Student: A tyrosine on the target's surface catches my eye, because one helix of the binder leans on it at several points. The target is small ribosomal subunit protein uS19, and the binder is a 67-residue minibinder.
Target sequence: MPRSIKKGPFVDNHLIKKVEKAVAGNDKRPIKTWSRRSMIVPEMVGLTIAVHNGRLHVPVYVTENMVGYKLGEFAATRTFRGHSGDRKAKGAEESKASE
Starting binder: QREELARKIAISAIQAYEYIGIDVSPSEYFEDVVETAFKILGIKSKRSQKKLAKFFRKILKEYGFLQ

This is the structural model for those sequences.
Amino acid sequence: MPRSIKKGPFVDNHLIKKVEKAVAGNDKRPIKTWSRRSMIVPEMVGLTIAVHNGRLHVPVYVTENMVGYKLGEFAATRTFRGHSGDRKAKGAEESKASE
Amino acid sequence: QREELARKIAISAIQAYEYIGIDVSPSEYFEDVVETAFKILGIKSKRSQKKLAKFFRKILKEYGFLQ
């Protein structure tokens, strides 16, 4: 397991600016974003981030246990009735190249 | 407690629906919300998911979001 963790979490600038403003203003209103790829950071905990899932902005209430995951992992997409299982739909291996 | 967190998730969903002006029916929105709640809570078994969905629907009815 590589010791090198990617330098800092990736968070889109539009999103982090909104998060910073919400924290500074103690504003709990939902934050809209399309950035499914942004990592969840501790500053987001307790906020609601409405992440676009392909059809609507689904509210993702951020908890401590979610830090380190990407927002899109929680923004469920209901495009079909789940024809195949989700746990092994595409190879189980982690891509060591993409981040 | 899981019930407390589920209630927070439900309240968050109601507030987001109203504040953002999400343009699908409450019933349709609920489907995406409950699926997201499973992921937030890490609930994977169908039995536990059914229990959570029932609880979640009950909460949304308490707040007048569903009938």
The tyrosine is Tyr61 of the target. What surrounds it?

Tutor: Leu5, Lys8, Ile9 and Ser12 of the binder's helix 1 all pack on Tyr61. Further along, helix 1 reaches the target's Pro30 and Pro59. Helix 2 runs from Arg55 and Leu56 to Phe74 and Ala76. Structures and binding effects alike are computed here, not measured, so read each one as a prediction; whether any design really binds is unknown. The best design so far is the reference, and each mutant is compared with it.

Student: Take A16F, I20W and K39Q. In helix 1, Ala16 packs on Pro30 and Pro59, and Ile20 on Pro30 and Lys32. In helix 2, Lys39 lies against Phe74 and Ala76. Are these worth making?

Tutor: Probably not; binding is predicted to fall, and by a lot. The model settles on no reliable placement for this mutant, so there are no new contacts to read. Two much bulkier side chains may crowd the region near Pro30, but the mutations come together and none can be blamed alone. The starting design stays the reference.

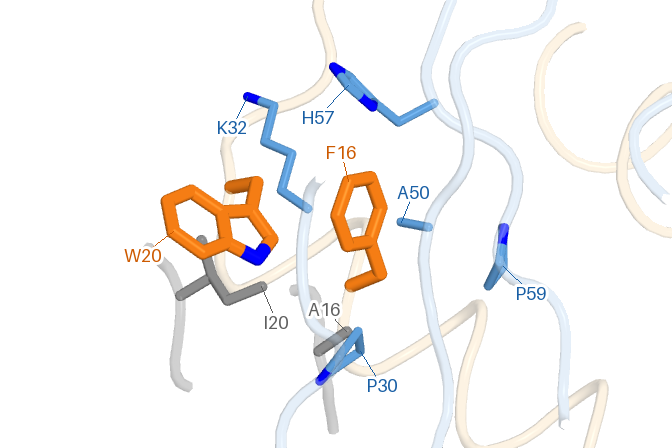
Close-up of A16F and I20W with target residues Pro30, Lys32, Ala50, His57 and Pro59; the old side chains are gray, the new ones orange and the target's residues blue. Here and below, any dashes link polar atoms that lie close in one sampled model; the discussion ignores those that don't recur across predictions.

Student: Now K8F, Y19E and Y29V. Lys8 packs on Tyr61, Tyr19 on Arg29 and Pro30, and Tyr29, in helix 2, on Leu56 and Pro59. Does this weaken or strengthen binding to the target?

Tutor: It weakens it, by a large predicted margin. Again the modelled complex is too uncertain to show what the new residues touch. One possible factor is Y29V, which swaps a large aromatic ring for a small side chain between Leu56 and Pro59. The reference is unchanged.

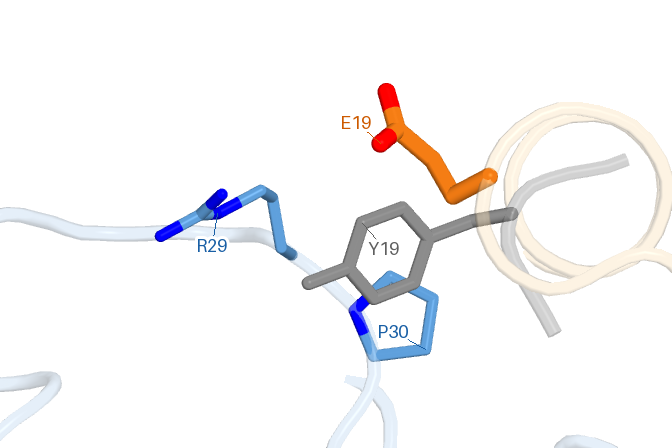
Close-up of Y19E, with the variant laid onto the earlier design's pose, beside target residues Arg29 and Pro30.

Student: Would you be able to tell me whether S12D, A13G and K39A damage the interface? Ser12 hydrogen-bonds to Thr48 and packs on it and on Tyr61. Ala13 only grazes Pro59, and Lys39 covers Phe74 and Ala76.

Tutor: Yes, binding likely suffers; the predicted loss is plain. Asp12 keeps the hydrogen bond to Thr48 but leaves Tyr61, Gly13 still just grazes Pro59, and Ala39 keeps Phe74 but not Ala76. Asp32 gains a salt bridge with Arg78, while Glu35 moves off that arginine. The lost packing may cost more than the new salt bridge returns. The reference stands.

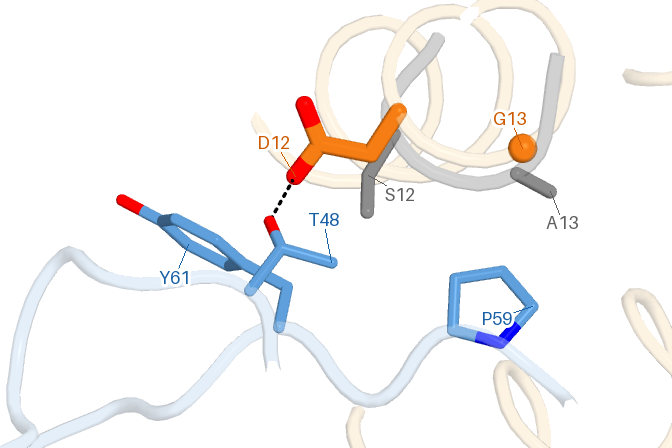
Close-up of S12D and A13G with target residues Thr48, Pro59 and Tyr61.

Student: Next, I9F, A13S and A16S, all in helix 1. Ile9 packs on Tyr61, Ala13 brushes Pro59, and Ala16 sits on Pro30 and Pro59. Tell me plainly whether they help or harm.

Tutor: They harm: binding is predicted to be worse. Yet Phe9 still packs on Tyr61, and Ser16 still meets both prolines. Asp32 even picks up a salt bridge with Arg78, as Glu35 loses its packing there. Serine's polarity may suit the proline surface less well than alanine, though the contacts alone don't settle it. The reference is kept.

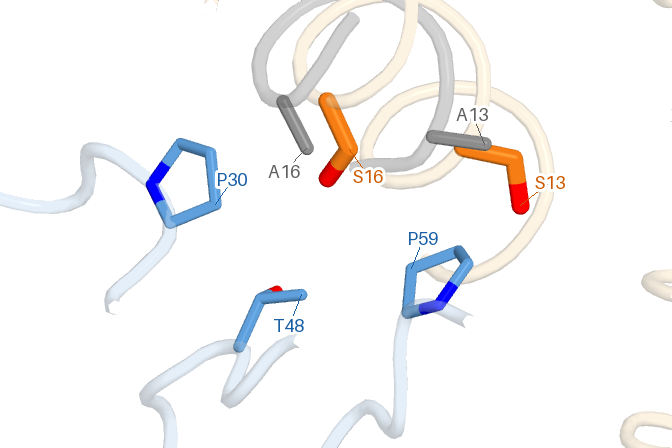
Close-up of A16S and A13S with target residues Pro30, Thr48 and Pro59.

Student: Consider L5M, D32E, E35D and I40L. Leu5 packs on Tyr61 and Thr63. In helix 2, Asp32 hydrogen-bonds to Asn53, forms a salt bridge with Arg55 and packs on Leu56; Glu35 packs on Ala76 and Arg78, and Ile40 on Val60 and Met66. How does this change binding?

Tutor: It erodes predicted binding badly. Glu32 keeps its old partners and adds a salt bridge with Arg78. But Met5 loses Tyr61, as does the unmutated Ile9; Asp35 hardly reaches Arg78, and Leu40 trades Val60 for Phe74. Thinner packing around Tyr61 is a likely contributor, though four mutations share the result. The reference doesn't move.

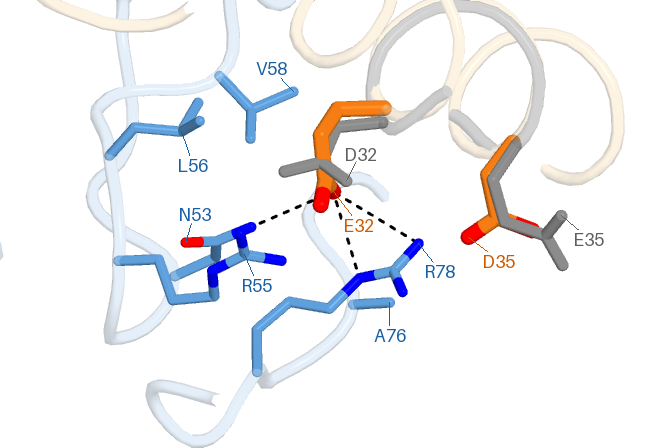
Close-up of D32E and E35D, with the old binder laid onto the new pose, beside target residues Asn53, Arg55, Leu56, Val58, Ala76 and Arg78.

Student: What about S12A, D32A, E35R and K39L? The old contacts are the ones just described: Ser12 on Thr48 and Tyr61, Asp32 on Asn53, Arg55 and Leu56, Glu35 on Ala76 and Arg78, Lys39 on Phe74 and Ala76. Worth it?

Tutor: Not for binding; little change is predicted. Ala12 keeps only its packing on Thr48, Ala32 drops its polar partners, and Leu39 holds Phe74 alone. Arg35 packs on Arg78 despite their like charges. Ala16 also loses Pro59. So much lost contact with so little predicted effect isn't explained by the contacts; gains and losses may be cancelling. The reference remains the starting design.

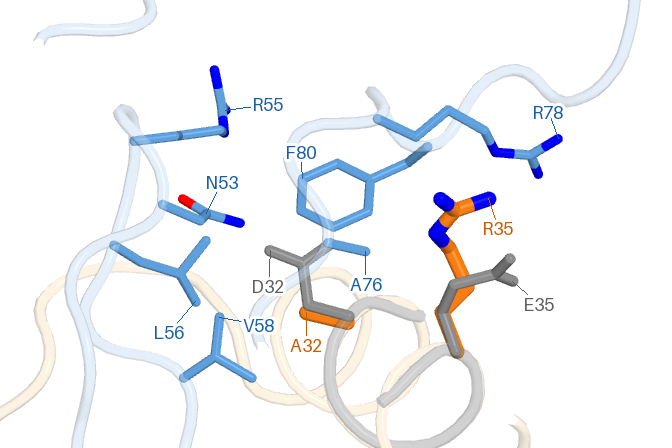
Close-up of D32A and E35R with target residues Asn53, Arg55, Leu56, Val58, Ala76, Arg78 and Phe80.

Student: Then A16V, I20F and E35R. Ala16 packs on Pro30 and Pro59, Ile20 on Pro30 and Lys32, and Glu35 on Ala76 and Arg78. Does this weaken or strengthen binding?

Tutor: It strengthens it, by a plain predicted margin, and this mutant becomes the reference. Val16 adds Ala50 to its two prolines, and Phe20 adds Ile31 and Ala50. Arg35 keeps Arg78 but not Ala76. Ala13 now packs on Pro59, Gln15 on Pro30, and Tyr29 hydrogen-bonds to the backbone of His57, while Ile9 and Ser12 leave Tyr61. The larger nonpolar side chains at 16 and 20 probably fill this patch better, though E35R comes with them.

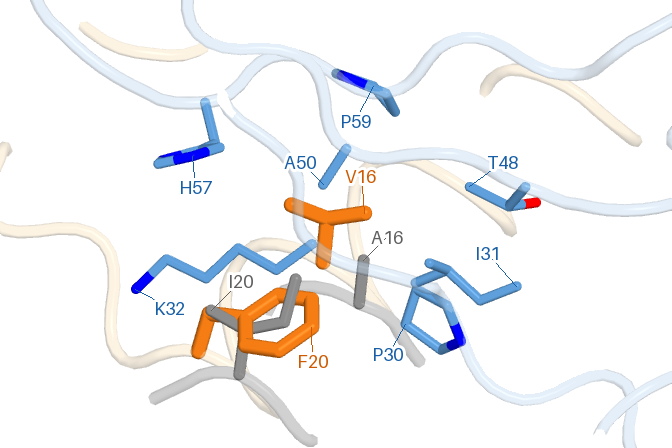
Close-up of I20F and A16V with target residues Pro30, Ile31, Lys32, Thr48, Ala50, His57 and Pro59.

Student: On that new reference, try V16L, F20D, D32N and T36S. Val16 and Phe20 have the contacts you just gave, Asp32 still holds Asn53, Arg55 and Leu56, and Thr36 hydrogen-bonds to the backbone of Phe74. Is the interface damaged?

Tutor: Yes, binding likely suffers, and heavily. Leu16 keeps its partners and adds Lys32. Asp20 forms a salt bridge with Lys32 but gives up Pro30, Ile31 and Ala50. Asn32 loses the salt bridge with Arg55, Ser36 reaches the backbones of Phe74 and Ala76, and Tyr19 comes away from Arg29 and Pro30. A charged residue in place of an aromatic one on a largely nonpolar patch is a likely factor. The reference holds.

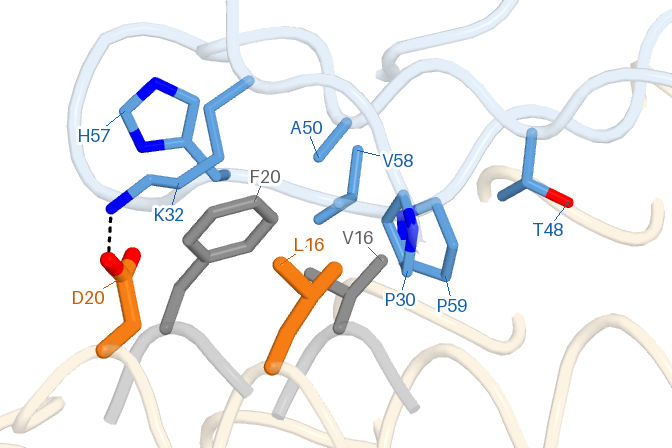
Close-up of V16L and F20D with target residues Pro30, Lys32, Thr48, Ala50, His57, Val58 and Pro59.

Student: Y29R, E31K and K39E are all in helix 2. Tyr29 packs on Leu56 and Pro59 and hydrogen-bonds to the backbone of His57, Glu31 has no lasting contact, and Lys39 packs on Phe74 and Ala76. Do they help or harm?

Tutor: They harm, with a large predicted drop. No trustworthy arrangement emerges, so the new contacts are unknown. Putting a charge where Tyr29's ring meets Leu56 and Pro59 may contribute, but the mutations can't be separated. The reference is the same as before.

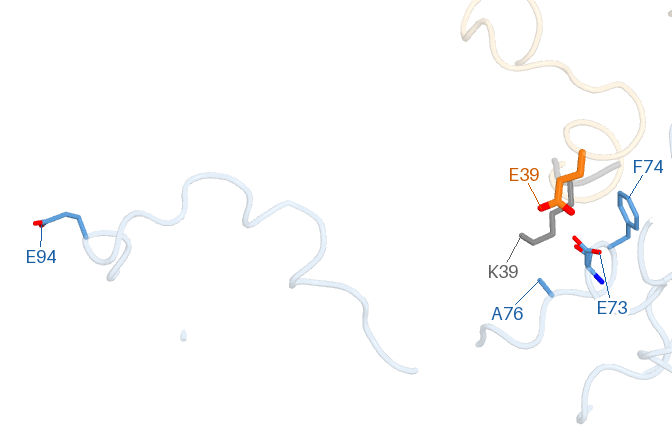
Close-up of K39E with target residues Glu73, Phe74, Ala76 and Glu94.

Student: How do S12L, I22M, V24I and E28L change binding? Ser12 hydrogen-bonds to Thr48 and packs on it, Ile22 and Val24 in the loop after helix 1 both pack on Leu56, and Glu28, early in helix 2, only skims Arg55.

Tutor: They erode it severely, by prediction. The model can't place this mutant with any assurance either. E28L removes a negative charge close to Arg55, which may matter, but nothing isolates it from the rest. The reference carries on.

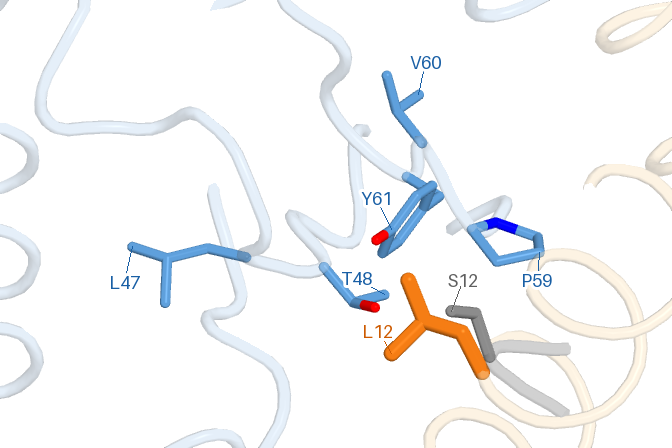
Close-up of S12L, with the variant laid onto the earlier design's pose, beside target residues Leu47, Thr48, Pro59, Val60 and Tyr61.

Student: Here are V33A, A53R and K54R. Val33 packs on Pro59 from helix 2; Ala53 and Lys54, in helix 3, have no steady contact with the target. Worth it?

Tutor: Probably, yes. A plain gain in binding is predicted, and this mutant is the new reference. Ala33 still packs on Pro59, both new arginines stay clear of the target, and Ile9 regains Tyr61. The contacts barely explain the gain, and it can't be assigned to any one mutation.

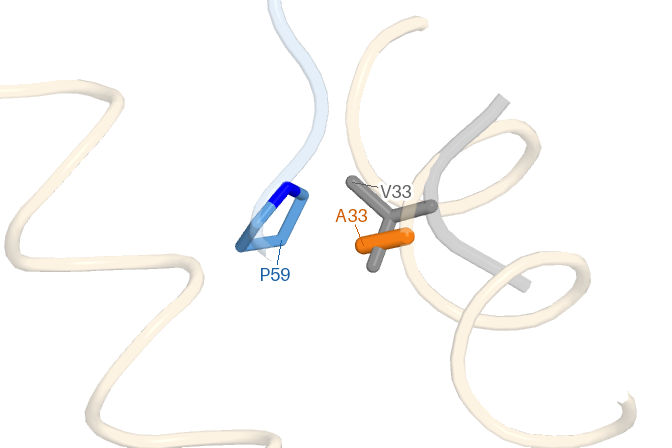
Close-up of V33A with target residue Pro59.

Student: From there, A33G, R35K and T36I. Ala33 packs on Pro59, Arg35 on Arg78 and Thr36 on Val60. Weaker or stronger?

Tutor: Weaker, and by a large predicted margin. Gly33 loses Pro59, Lys35 loses Arg78, and Ile36 shifts to Val58 and Pro59. Asp32, though unmutated, loses Asn53, Arg55 and Leu56. The bulkier, nonpolar Ile36 may disturb the fit of helix 2, but that is only an inference. The reference stays.

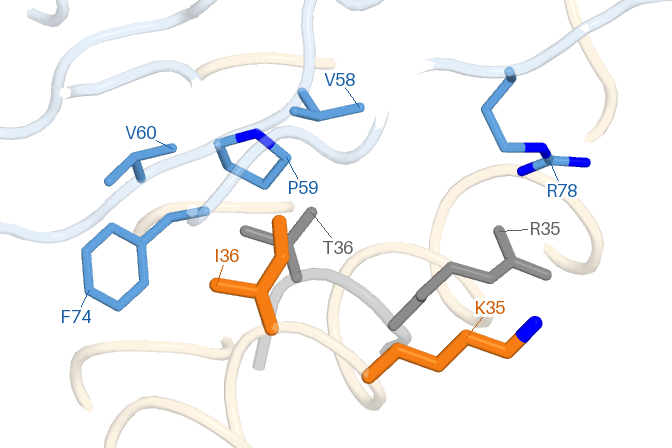
Close-up of T36I and R35K with target residues Val58, Pro59, Val60, Phe74 and Arg78.

Student: Would Y19E, K39R and K51R damage the interface? Tyr19 packs on Arg29 and Pro30, Lys39 on Phe74 and Ala76, and Lys51 in helix 3 touches nothing steadily.

Tutor: No, binding likely holds at about the same level. Glu19 swaps packing for a salt bridge with Arg29, and opposite charges make that sensible. Arg39 keeps its packing and adds a hydrogen bond to the backbone of Glu73. Arg51 stays out of contact, and Phe20 loses Ile31. With no predicted gain, the reference isn't replaced.

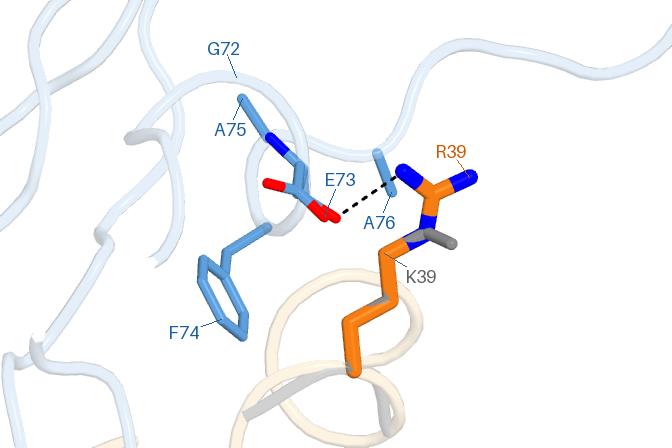
Close-up of K39R with target residues Gly72, Glu73, Phe74, Ala75 and Ala76.

Student: L5Y, A13F, F20V and I40F, then. Leu5 packs on Tyr61 and Thr63, Ala13 on Pro59, Phe20 on Pro30, Ile31, Lys32 and Ala50, and Ile40 on Val60, Tyr61, Met66 and Phe74. Help or harm?

Tutor: Harm, and a large one by prediction. Tyr5 and Phe13 keep their partners, but Val20 retains only Lys32 and adds His57, while Phe40 loses Val60 and Tyr61. Lys8 also leaves Tyr61, and Ser12 loses its hydrogen bond to Thr48. Valine is probably too small to cover what Phe20 covers. The reference is untouched.

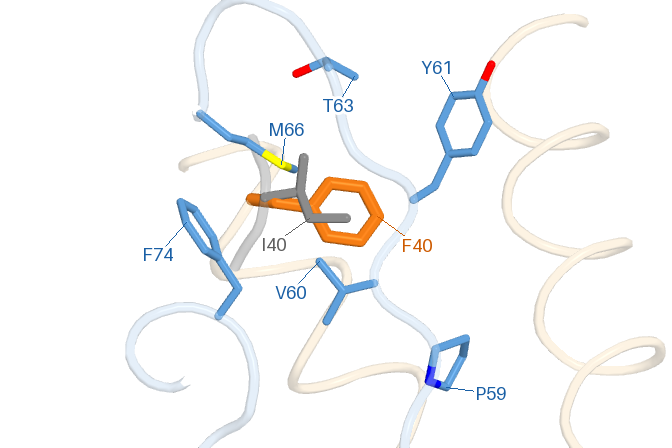
Close-up of I40F with target residues Pro59, Val60, Tyr61, Thr63, Met66 and Phe74.

Student: How do K8R, Q15I, E31R and K58R change binding? Lys8 packs on Tyr61 and Gln15 on Pro30, while Glu31 and Lys58 make no steady contact.

Tutor: They erode it strongly, as predicted. Yet Arg8 gains a hydrogen bond to Tyr61, Ile15 stays on Pro30, Arg31 just grazes Glu99, and Arg58 touches nothing. Thr36 gains a hydrogen bond to the backbone of Phe74, and Tyr29 loses Leu56. That one loss hardly accounts for so large a fall, so the cause stays open. The reference persists.

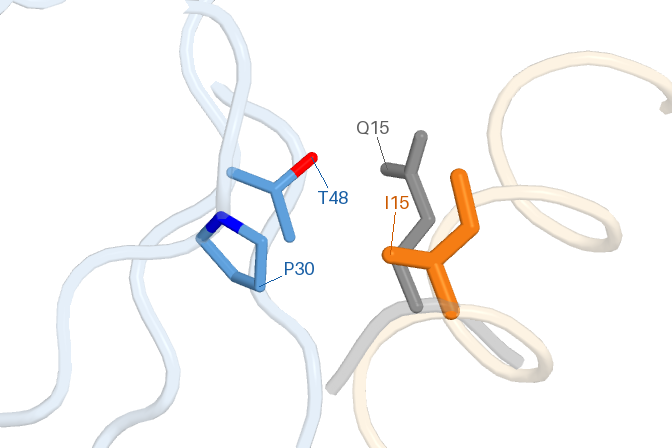
Close-up of Q15I with target residues Pro30 and Thr48.

Student: And Q1S, K8E, S12A and K39R? Gln1, at the chain's start, touches nothing steadily. Lys8 packs on Tyr61, Ser12 hydrogen-bonds to and packs on Thr48, and Lys39 packs on Phe74 and Ala76. Worth it?

Tutor: Probably, yes. A plain gain is predicted, and the mutant becomes the reference. Glu8 still packs on Tyr61, Ala12 gives up the hydrogen bond but touches both Thr48 and Tyr61, and Arg39 adds a hydrogen bond to the backbone of Glu73. That bond may help, although K39R also appears in a mutant with no predicted gain. Ser1 stays free of the target.

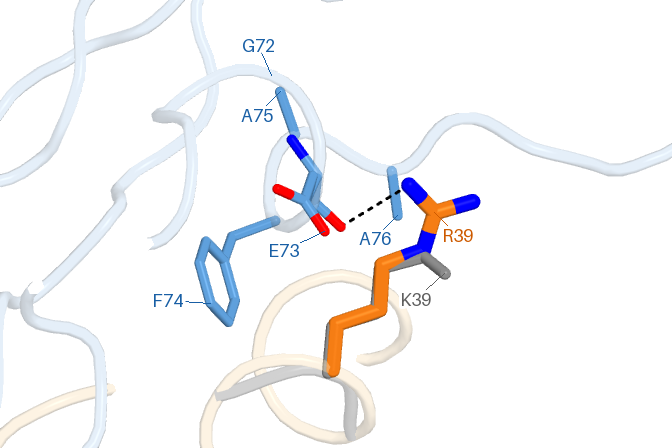
Close-up of K39R with target residues Gly72, Glu73, Phe74, Ala75 and Ala76.

Student: So which design is best overall?

Tutor: This last reference, predicted to bind far better than the starting design.
Best design: SREELAREIAIAAIQVYEYFGIDVSPSEYFEDAVRTAFRILGIKSKRSQKKLRRFFRKILKEYGFLQ

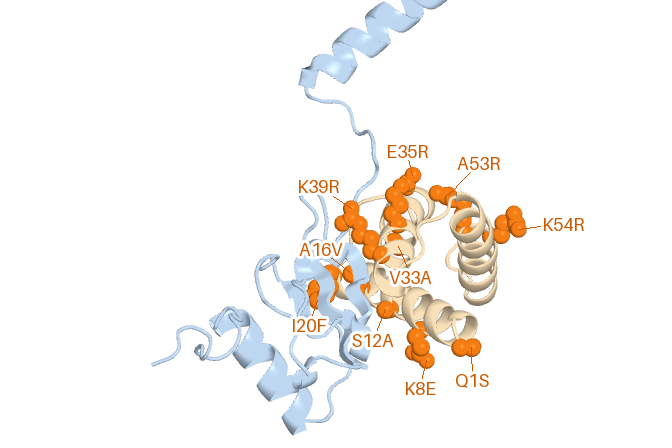
The whole final complex, with the target in pale blue, the binder in pale orange and the side chains that differ from the start as orange spheres.

Student: What does this target want from a binder?

Tutor: Along helix 1, the predictions favor nonpolar side chains of the right size. Leu5 and Ile9 cover Tyr61, and alanine serves at 12 and 13. Valine at 16 and phenylalanine at 20 fill the patch of Pro30, Ala50 and Pro59; mutants with Phe or Leu at 16, or Trp, Asp or Val at 20, all fare far worse, always alongside other mutations.

In helix 2, the predictions favor keeping Tyr29 against Leu56 and Pro59, since both mutants that replace it fall sharply. A small alanine at 33 suits Pro59, and Thr36 and Ile40 are best left alone. At 39, arginine can pack on Phe74 and Ala76 while reaching the backbone of Glu73; glutamate or glutamine there appears only in poor mutants.

Acidic Glu28 and Asp32 suit Arg55 and Arg78. The case for Asp32 is less firm, because one mutant with alanine there holds steady. Arg35 is tolerated beside Arg78, perhaps because those acids are close by.

What to avoid, then, is oversized side chains near Pro30, charge at position 20, and loss of the ring at 29. Since nearly every mutant combines several mutations, these are leanings of the predictions, not proven rules.